Designing a minibinder against an actinomycete AMP-binding enzyme

The binder covers a surface of strands and loops near the start of the target's chain, where exposed backbone lies among hydrophobic and charged side chains. The target is an AMP-binding enzyme from Actinomycetes, possibly just one domain of it. No design here has been made or assayed, so all structures and binding effects are predictions.

Target sequence: MRLVDRIKDLIKSGGEWISSVQLEAAILTHPDVEQVVVVARDDPRWVERPVAFVVLREHAAVTAEQLREHAAQQVASWWLPDEFVLVDAIPTTGTGKASKEALRRSLRSA

Starting binder, 72 residues: DPPGYGFEIIDDRTGRTHVFGTDSARMRHYFRRFKRYYRLSRRSPRARRRAYRALDQMIRVKADDRRAFLAQ

Structure prediction before any mutation:
Amino acid sequence: MRLVDRIKDLIKSGGEWISSVQLEAAILTHPDVEQVVVVARDDPRWVERPVAFVVLREHAAVTAEQLREHAAQQVASWWLPDEFVLVDAIPTTGTGKASKEALRRSLRSA
Amino acid sequence: DPPGYGFEIIDDRTGRTHVFGTDSARMRHYFRRFKRYYRLSRRSPRARRRAYRALDQMIRVKADDRRAFLAQ
Repeated sequence: MRLVDRIKDLIKSGGEWISSVQLEAAILTHPDVEQVVVVARDDPRWVERPVAFVVLREHAAVTAEQLREHAAQQVASWWLPDEFVLVDAIPTTGTGKASKEALRRSLRSA
Repeated sequence: DPPGYGFEIIDDRTGRTHVFGTDSARMRHYFRRFKRYYRLSRRSPRARRRAYRALDQMIRVKADDRRAFLAQ
């Protein structure tokens, strides 16, 4: 057995913990994916559910459904994001890092 | 907002990776026990068995928490 380092950015969904970092890593293994960020969306039943924001590489033809199928081969079905949102760019903070807060905010206005 | 911190434990018996949050006193109790025996587990077969037992208790706490959530 091995204890791994402390994990940040966990999503609590229906009494279970989902690692957004592990979801991002799983989705990023797809060759057409340039960037991915997973955030929590408020859910009336499960408290939180994961949503993936994906930037595709130039000329990629992969669909959100195909990305879901790819992720399903690598993570438990419970961890699968409810939605894969294809975007042109992921918003950044003042330091140039991806802004999960901006993405969470965009989900609340939808 | 509750902190989104937790721990990942790779269970060599099953090949599974478990993710545990630290948001309940019951989980924190068994995680402290797990850490105590885990530190000794490389040198002591008894400590390794106890570390695995503590891991099983943590898995059960997580399953119990999910069942309680679903019963609401």

Initially, the binder's first strand pairs with the target's backbone at Arg2, Val4 and Ile7. Its two helices cover the target's Met1 and Leu3, and the second also reaches Glu16, Trp46 and Val47. Each candidate makes changes to the working design, the best binder so far, and is compared with it.

1. What does Gly6Pro do in the binder's first strand? The candidate ranks far worse. Gly6 makes a backbone hydrogen bond with the target's Ile7, whereas the proline version has no reliable binding pose. Proline lacks an amide hydrogen and restricts the backbone, which probably disrupts strand pairing.

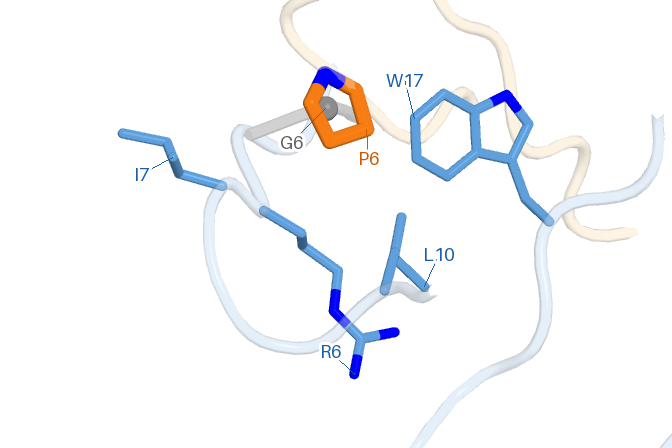
Gly6Pro near target Arg6, Ile7, Leu10 and Trp17, with the old side chain gray, the new one orange and target residues blue. These views use one predicted model apiece and draw its polar contacts as dashes; a bond that most other predictions lack is treated as absent in the text.

2. How does Gly6Thr fare at the same position? By the model, it is far less likely to bind, and no dependable pose emerges. Threonine suits strands and could still hydrogen-bond to the target's Ile7, so the trouble may be a lack of room for a side chain.

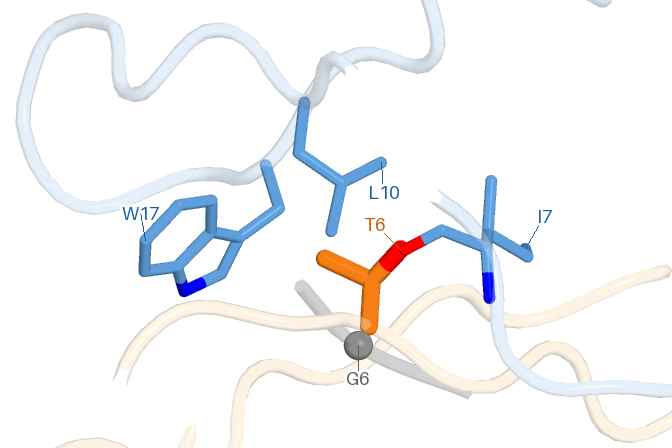
Gly6Thr, overlaid on the earlier design's pose, with target Ile7, Leu10 and Trp17.

3. What follows from Leu70Pro, at the end of the binder's second helix? It ranks worse. Leu70 only grazes the target's Trp46, yet the candidate cannot be placed with confidence. Proline may distort the turn holding the binder's neighboring Phe69.

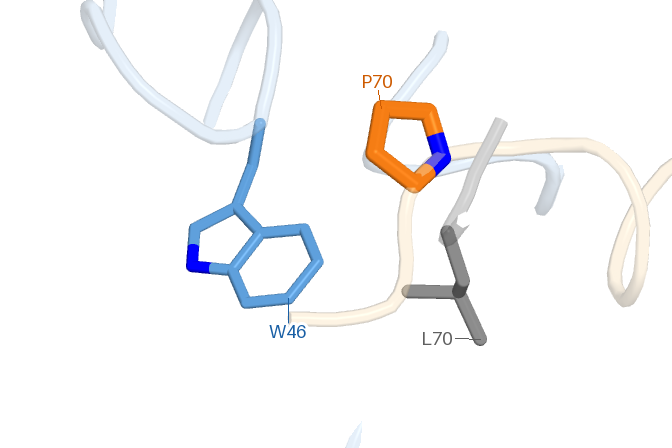
Leu70Pro beside target Trp46.

4. And Phe69Glu, one residue earlier? The modelled interaction gets weaker. Phe69 rests against the target's Gly14, Gly15, Trp46 and Val47, while glutamate leaves the pose uncertain. A charged group is probably a poor cover for this largely nonpolar patch.

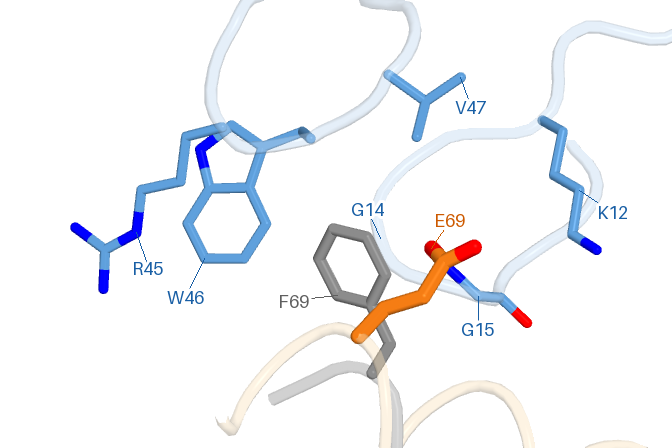
Phe69Glu with target Gly14, Gly15, Trp46 and Val47.

5. How do Tyr5Asp, Glu8Tyr and Phe69Gly fare together? They rank far worse, without a trustworthy pose. In the working design, loop residue Tyr5 lies against the target's Arg6, and Phe69 covers the Trp46 patch. Glu8, in the first strand, pairs with target Val4, touches Ile7 and hydrogen-bonds to Gln22. Three contact points change at once, so the blame cannot be divided.

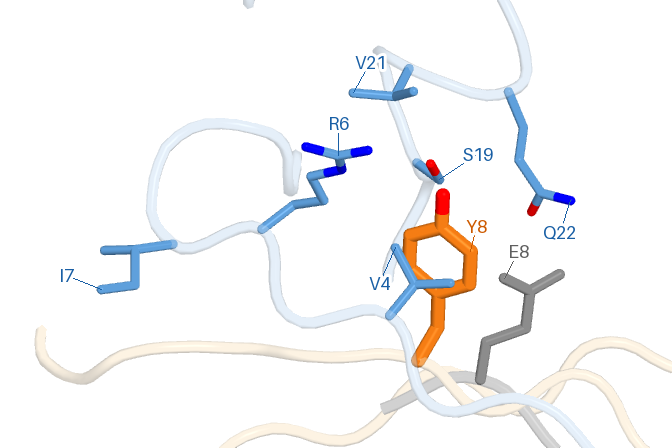
Glu8Tyr with target Val4, Arg6, Ile7 and Gln22.

6. What happens with Gly6Asn? The model finds binding less likely. The pairing with the target's Ile7 again gives way to an uncertain pose. Three chemically different replacements have lost here, suggesting a need for glycine's small size or backbone freedom.

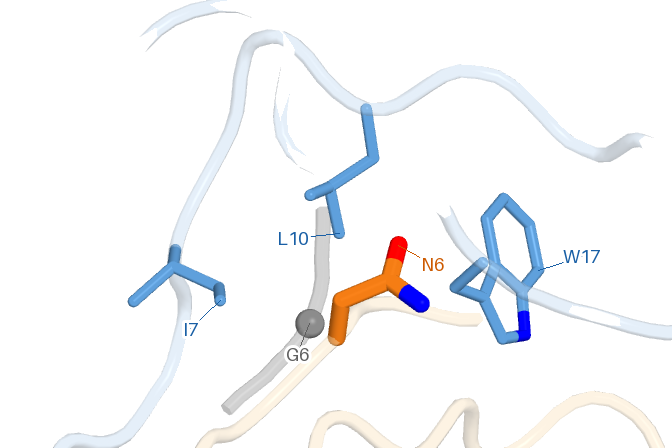
Gly6Asn near target Ile7, Leu10 and Trp17.

7. What does Pro3Tyr do in the binder's opening loop? It ranks better and enters the working design. Pro3 has no lasting target contact, but tyrosine lies against the target's Lys12, Trp17 and Glu48 and hydrogen-bonds to Glu48. A ring tipped with a hydroxyl seems to suit this mixed aromatic and charged surface. Elsewhere, binder Phe31 gains contact with target Asp5, and binder Ile9 loses it with target Leu3.

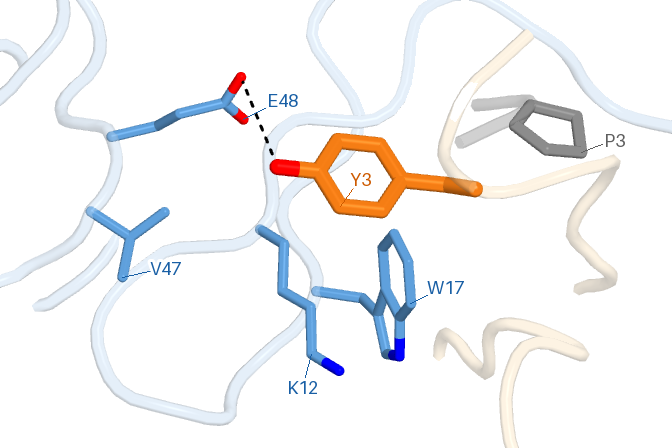
Pro3Tyr with target Lys12, Trp17, Val47 and Glu48.

8. How does Val19Ile fare in the binder's second strand? The predicted interaction weakens. Both side chains touch the target's Leu10 and Trp79, but isoleucine trades Trp17 for Ile7. That exchange does not clearly explain the result.

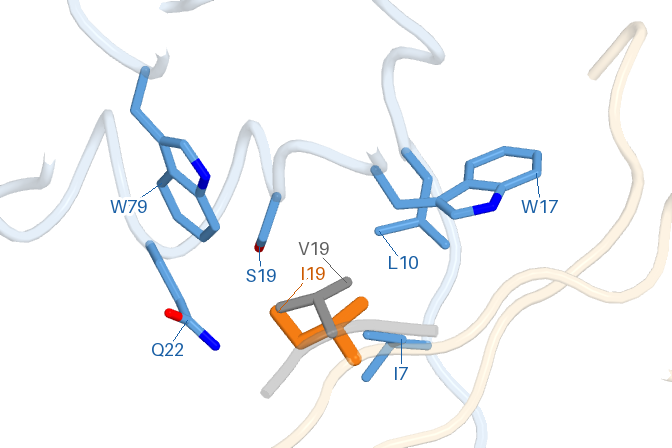
Val19Ile among target Ile7, Leu10, Trp17 and Trp79.

9. What comes of Phe34His in the binder's first helix? The candidate ranks worse. Phenylalanine covers the target's Met1 and Leu3, and the smaller, more polar histidine reaches only Met1. Binder Ile9 regains Leu3, but Tyr38 loses its hydrogen bond to the Leu3 backbone and Phe31 leaves target Asp5. This patch appears to prefer a nonpolar ring.

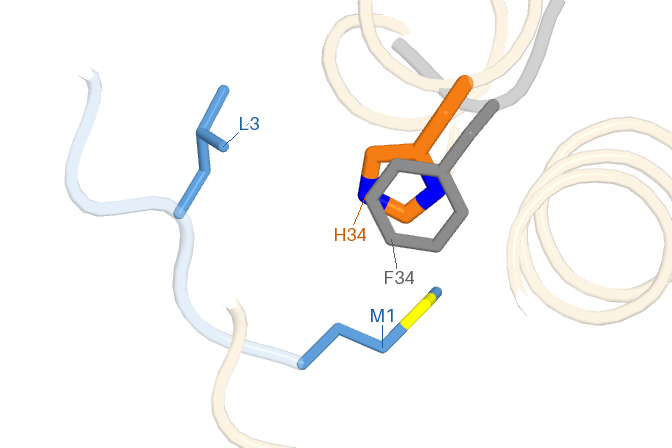
Phe34His beside target Met1 and Leu3.

10. What is the effect of Ile9Asp in the first strand? Binding becomes far less likely, by the model. Ile9 only brushes the target's Arg2 and Leu3, yet aspartate leaves no reliable pose. A charge here may upset the binder's own packing, and aspartate is also a poor strand former.

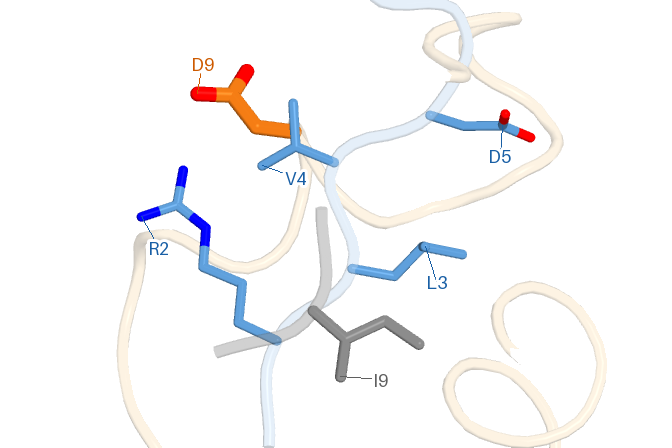
Ile9Asp, overlaid on the earlier design's pose, with target Arg2, Leu3, Val4 and Asp5.

11. How does Lys62Asn fare in the second helix? The modelled interaction gets stronger, and the working design takes on the change. Lysine skims the target's Gly15, asparagine skims Gly15 and Trp17, and binder Ile9 recovers contact with target Leu3. Such light contacts explain little, though a short, neutral side chain may fit more easily.

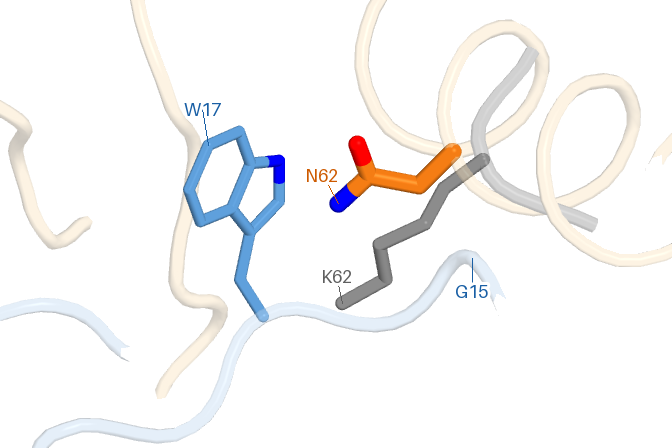
Lys62Asn near target Gly15 and Trp17.

12. What do Tyr3Phe, Ala51Leu and Asn62Asp do together? The candidate ranks far worse. Phe3 still touches the target's Glu48, but loses the hydrogen bond to it and the packing on Lys12 and Trp17. In the second helix, Leu51 touches target Met1 as alanine does, and Asp62 keeps asparagine's faint contacts. The missing hydroxyl or the new charge near target Glu16 could matter, but no change is isolated.

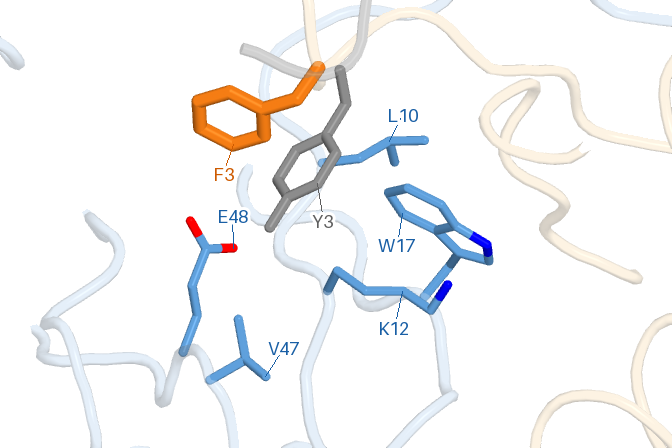
Tyr3Phe with target Lys12, Trp17 and Glu48.

13. What about Asn62Phe alone? The predicted interaction gets much weaker. Where asparagine hardly meets the target, phenylalanine presses on its Glu16 and Trp17, and binder Lys35 gains a salt bridge to target Asp5. However, binder Tyr3 loses its hydrogen bond to target Glu48, and Ile9 leaves target Leu3. The bulky ring may shift the binder's fit.

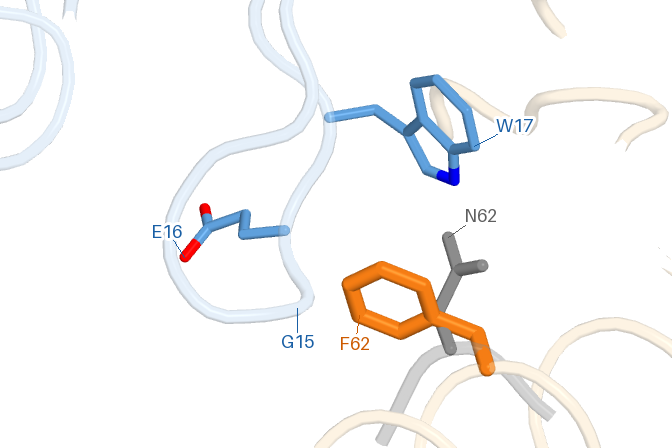
Asn62Phe with target Gly15, Glu16 and Trp17.

14. How does the combination of Tyr3Pro, Glu8Gln and Arg33Leu fare? It ranks worse. Proline gives up all of Tyr3's contacts with the target's Lys12, Trp17 and Glu48. Gln8 keeps the hydrogen bonds to target Val4 and Gln22, though its packing moves from Ile7 and Gln22 to Val4. Position 33, in the first helix, has no steady contact either way. Given candidate 7, losing the tyrosine is the likeliest cause.

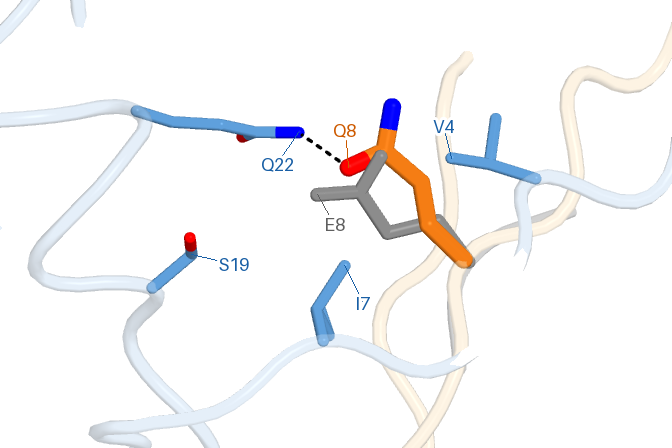
Glu8Gln with target Val4, Ile7 and Gln22.

15. What happens when Glu8Gln, Val19Ile and Phe20Tyr are combined? By the model, the candidate is more likely to bind, and all three changes join the working design. Gln8 retains the hydrogen bonds to the target's Val4 and Gln22 but stops packing on Ile7 and Gln22. Ile19 keeps target Trp79 and swaps Trp17 for Leu10, while Tyr20, like the phenylalanine it replaces, only grazes Leu10 and Trp17. Binder Lys35 gains a salt bridge to target Asp5, while Ile9 and Phe69 lose target Leu3 and Gly15, respectively. No single change earns the credit, and since Val19Ile loses alone in candidate 8, its effect may depend on context.

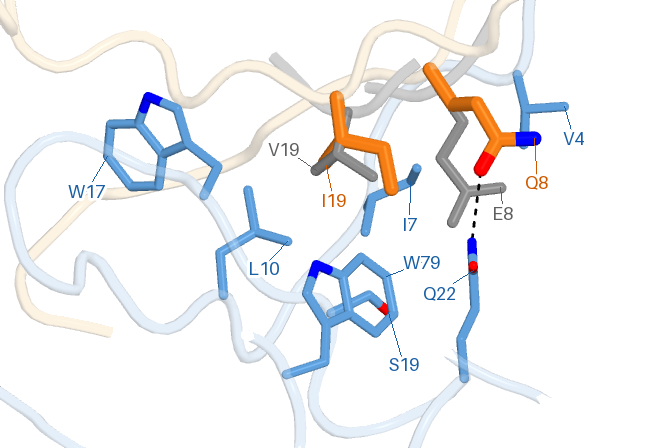
Glu8Gln and Val19Ile with target Val4, Ile7, Leu10, Trp17, Gln22 and Trp79.

16. What does Gly4Asp do in the opening loop? It ranks worse. Glycine scarcely touches the target's Ile7, whereas aspartate forms a salt bridge with Lys12. But binder Tyr3 stops packing on that lysine, and binder Asp1 loses its hydrogen bond to the target's Asp9 backbone, along with the like-charge approach to that residue. The loop probably rearranges at a cost the bridge does not repay.

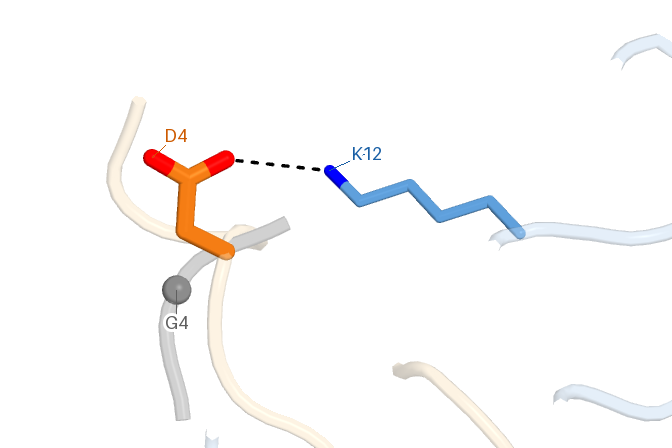
Gly4Asp beside target Lys12.

17. How does Ile10Val fare in the first strand? The computed interaction gets weaker. Both residues pair with the backbone of the target's Arg2 and pack against it, so the contacts leave the loss unexplained. The missing methyl group may loosen the packing.

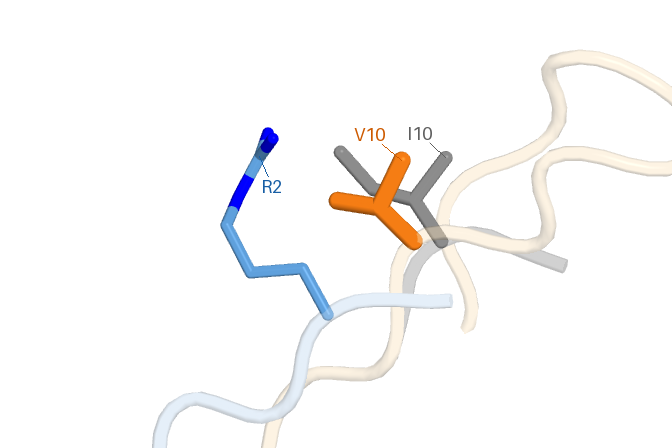
Ile10Val beside target Arg2.

18. What follows from Ile10Leu, Gly21Leu and Tyr38Glu together? They rank far worse, and the pose becomes unreliable. In the working design, Ile10 pairs with the target's Arg2, and Gly21, in the second strand, lies just within reach of Leu10 and Trp17. Tyr38, in the first helix, covers target Met1, Arg2 and Leu3 and hydrogen-bonds to the Leu3 backbone. Losing that ring or crowding position 21 could each be costly, but the effects cannot be separated.

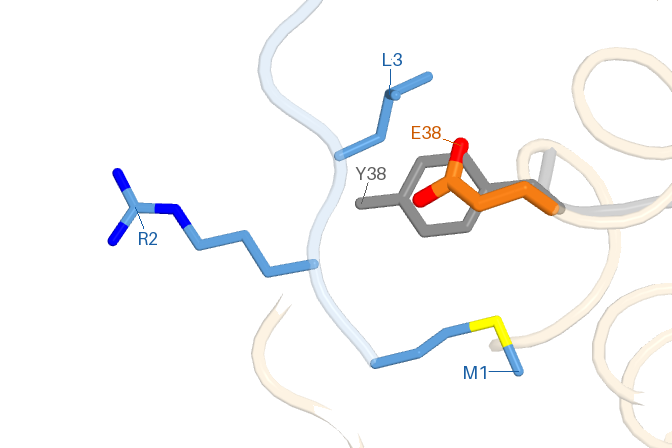
Tyr38Glu, overlaid on the earlier design's pose, with target Met1, Arg2 and Leu3.

19. What does Asn62Lys do in the present working design? The modelled interaction gets much weaker. Lysine replaces faint contacts to the target's Gly15 and Trp17 with a salt bridge to Glu16. Meanwhile, binder Asp1 loses its hydrogen bond to target Asp9, and Tyr5 leaves target Lys8. As with phenylalanine, a larger side chain here may disturb the fit elsewhere.

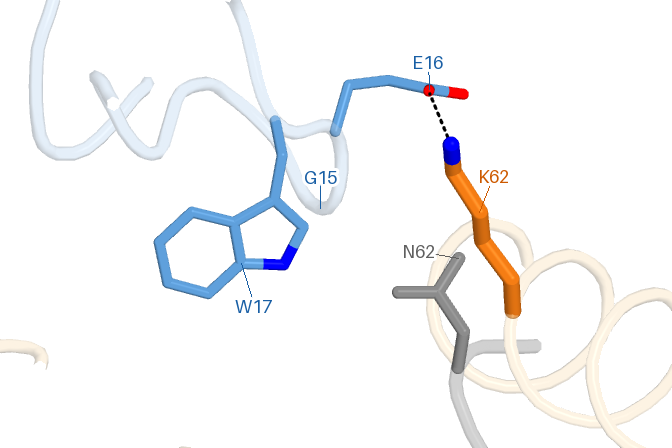
Asn62Lys with target Gly15, Glu16 and Trp17.

The best design overall is candidate 15, carrying Pro3Tyr, Glu8Gln, Val19Ile, Phe20Tyr and Lys62Asn. It ranks far better than the start and has a confidently predicted interface.

Final binder: DPYGYGFQIIDDRTGRTHIYGTDSARMRHYFRRFKRYYRLSRRSPRARRRAYRALDQMIRVNADDRRAFLAQ

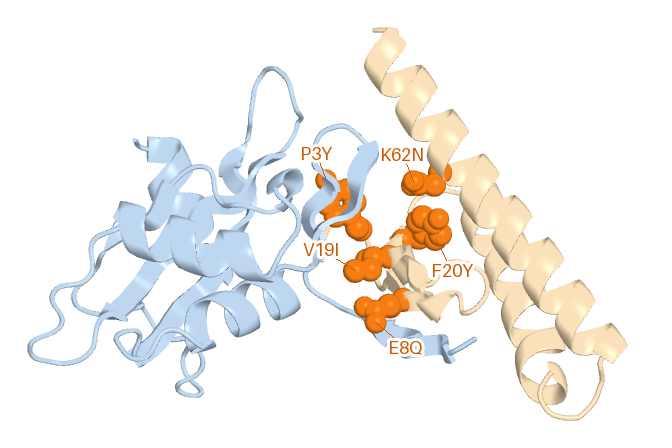
The final complex, with the target pale blue, the binder pale orange and side chains that differ from the start as orange spheres.

For this target, the predictions favor a binder strand that pairs with the target's backbone from Arg2 to Ile7. That strand does best with glycine at position 6, a hydrophobic residue at 9 and isoleucine at 10, while glutamate or glutamine at 8 can hydrogen-bond to target Gln22. Aromatic side chains carry much of the rest: binder Phe34 and Tyr38 cover target Met1 and Leu3, Phe69 covers Trp46 and Val47, and Tyr3 spans Lys12, Trp17 and Glu48. Binder position 19 supplies a branched hydrophobic group beside target Leu10 and Trp79. Salt bridges from binder Asp23, Lys35 and Arg66 to target Lys12, Asp5 and Glu16 complete the modelled interface, though none is probed on its own.

The predictions also favor a short, neutral residue at binder position 62 and glycine at 4. They argue against proline in the pairing strand or at 70, polar replacements for Phe34 or Phe69, and added salt bridges or bulk that cost existing contacts.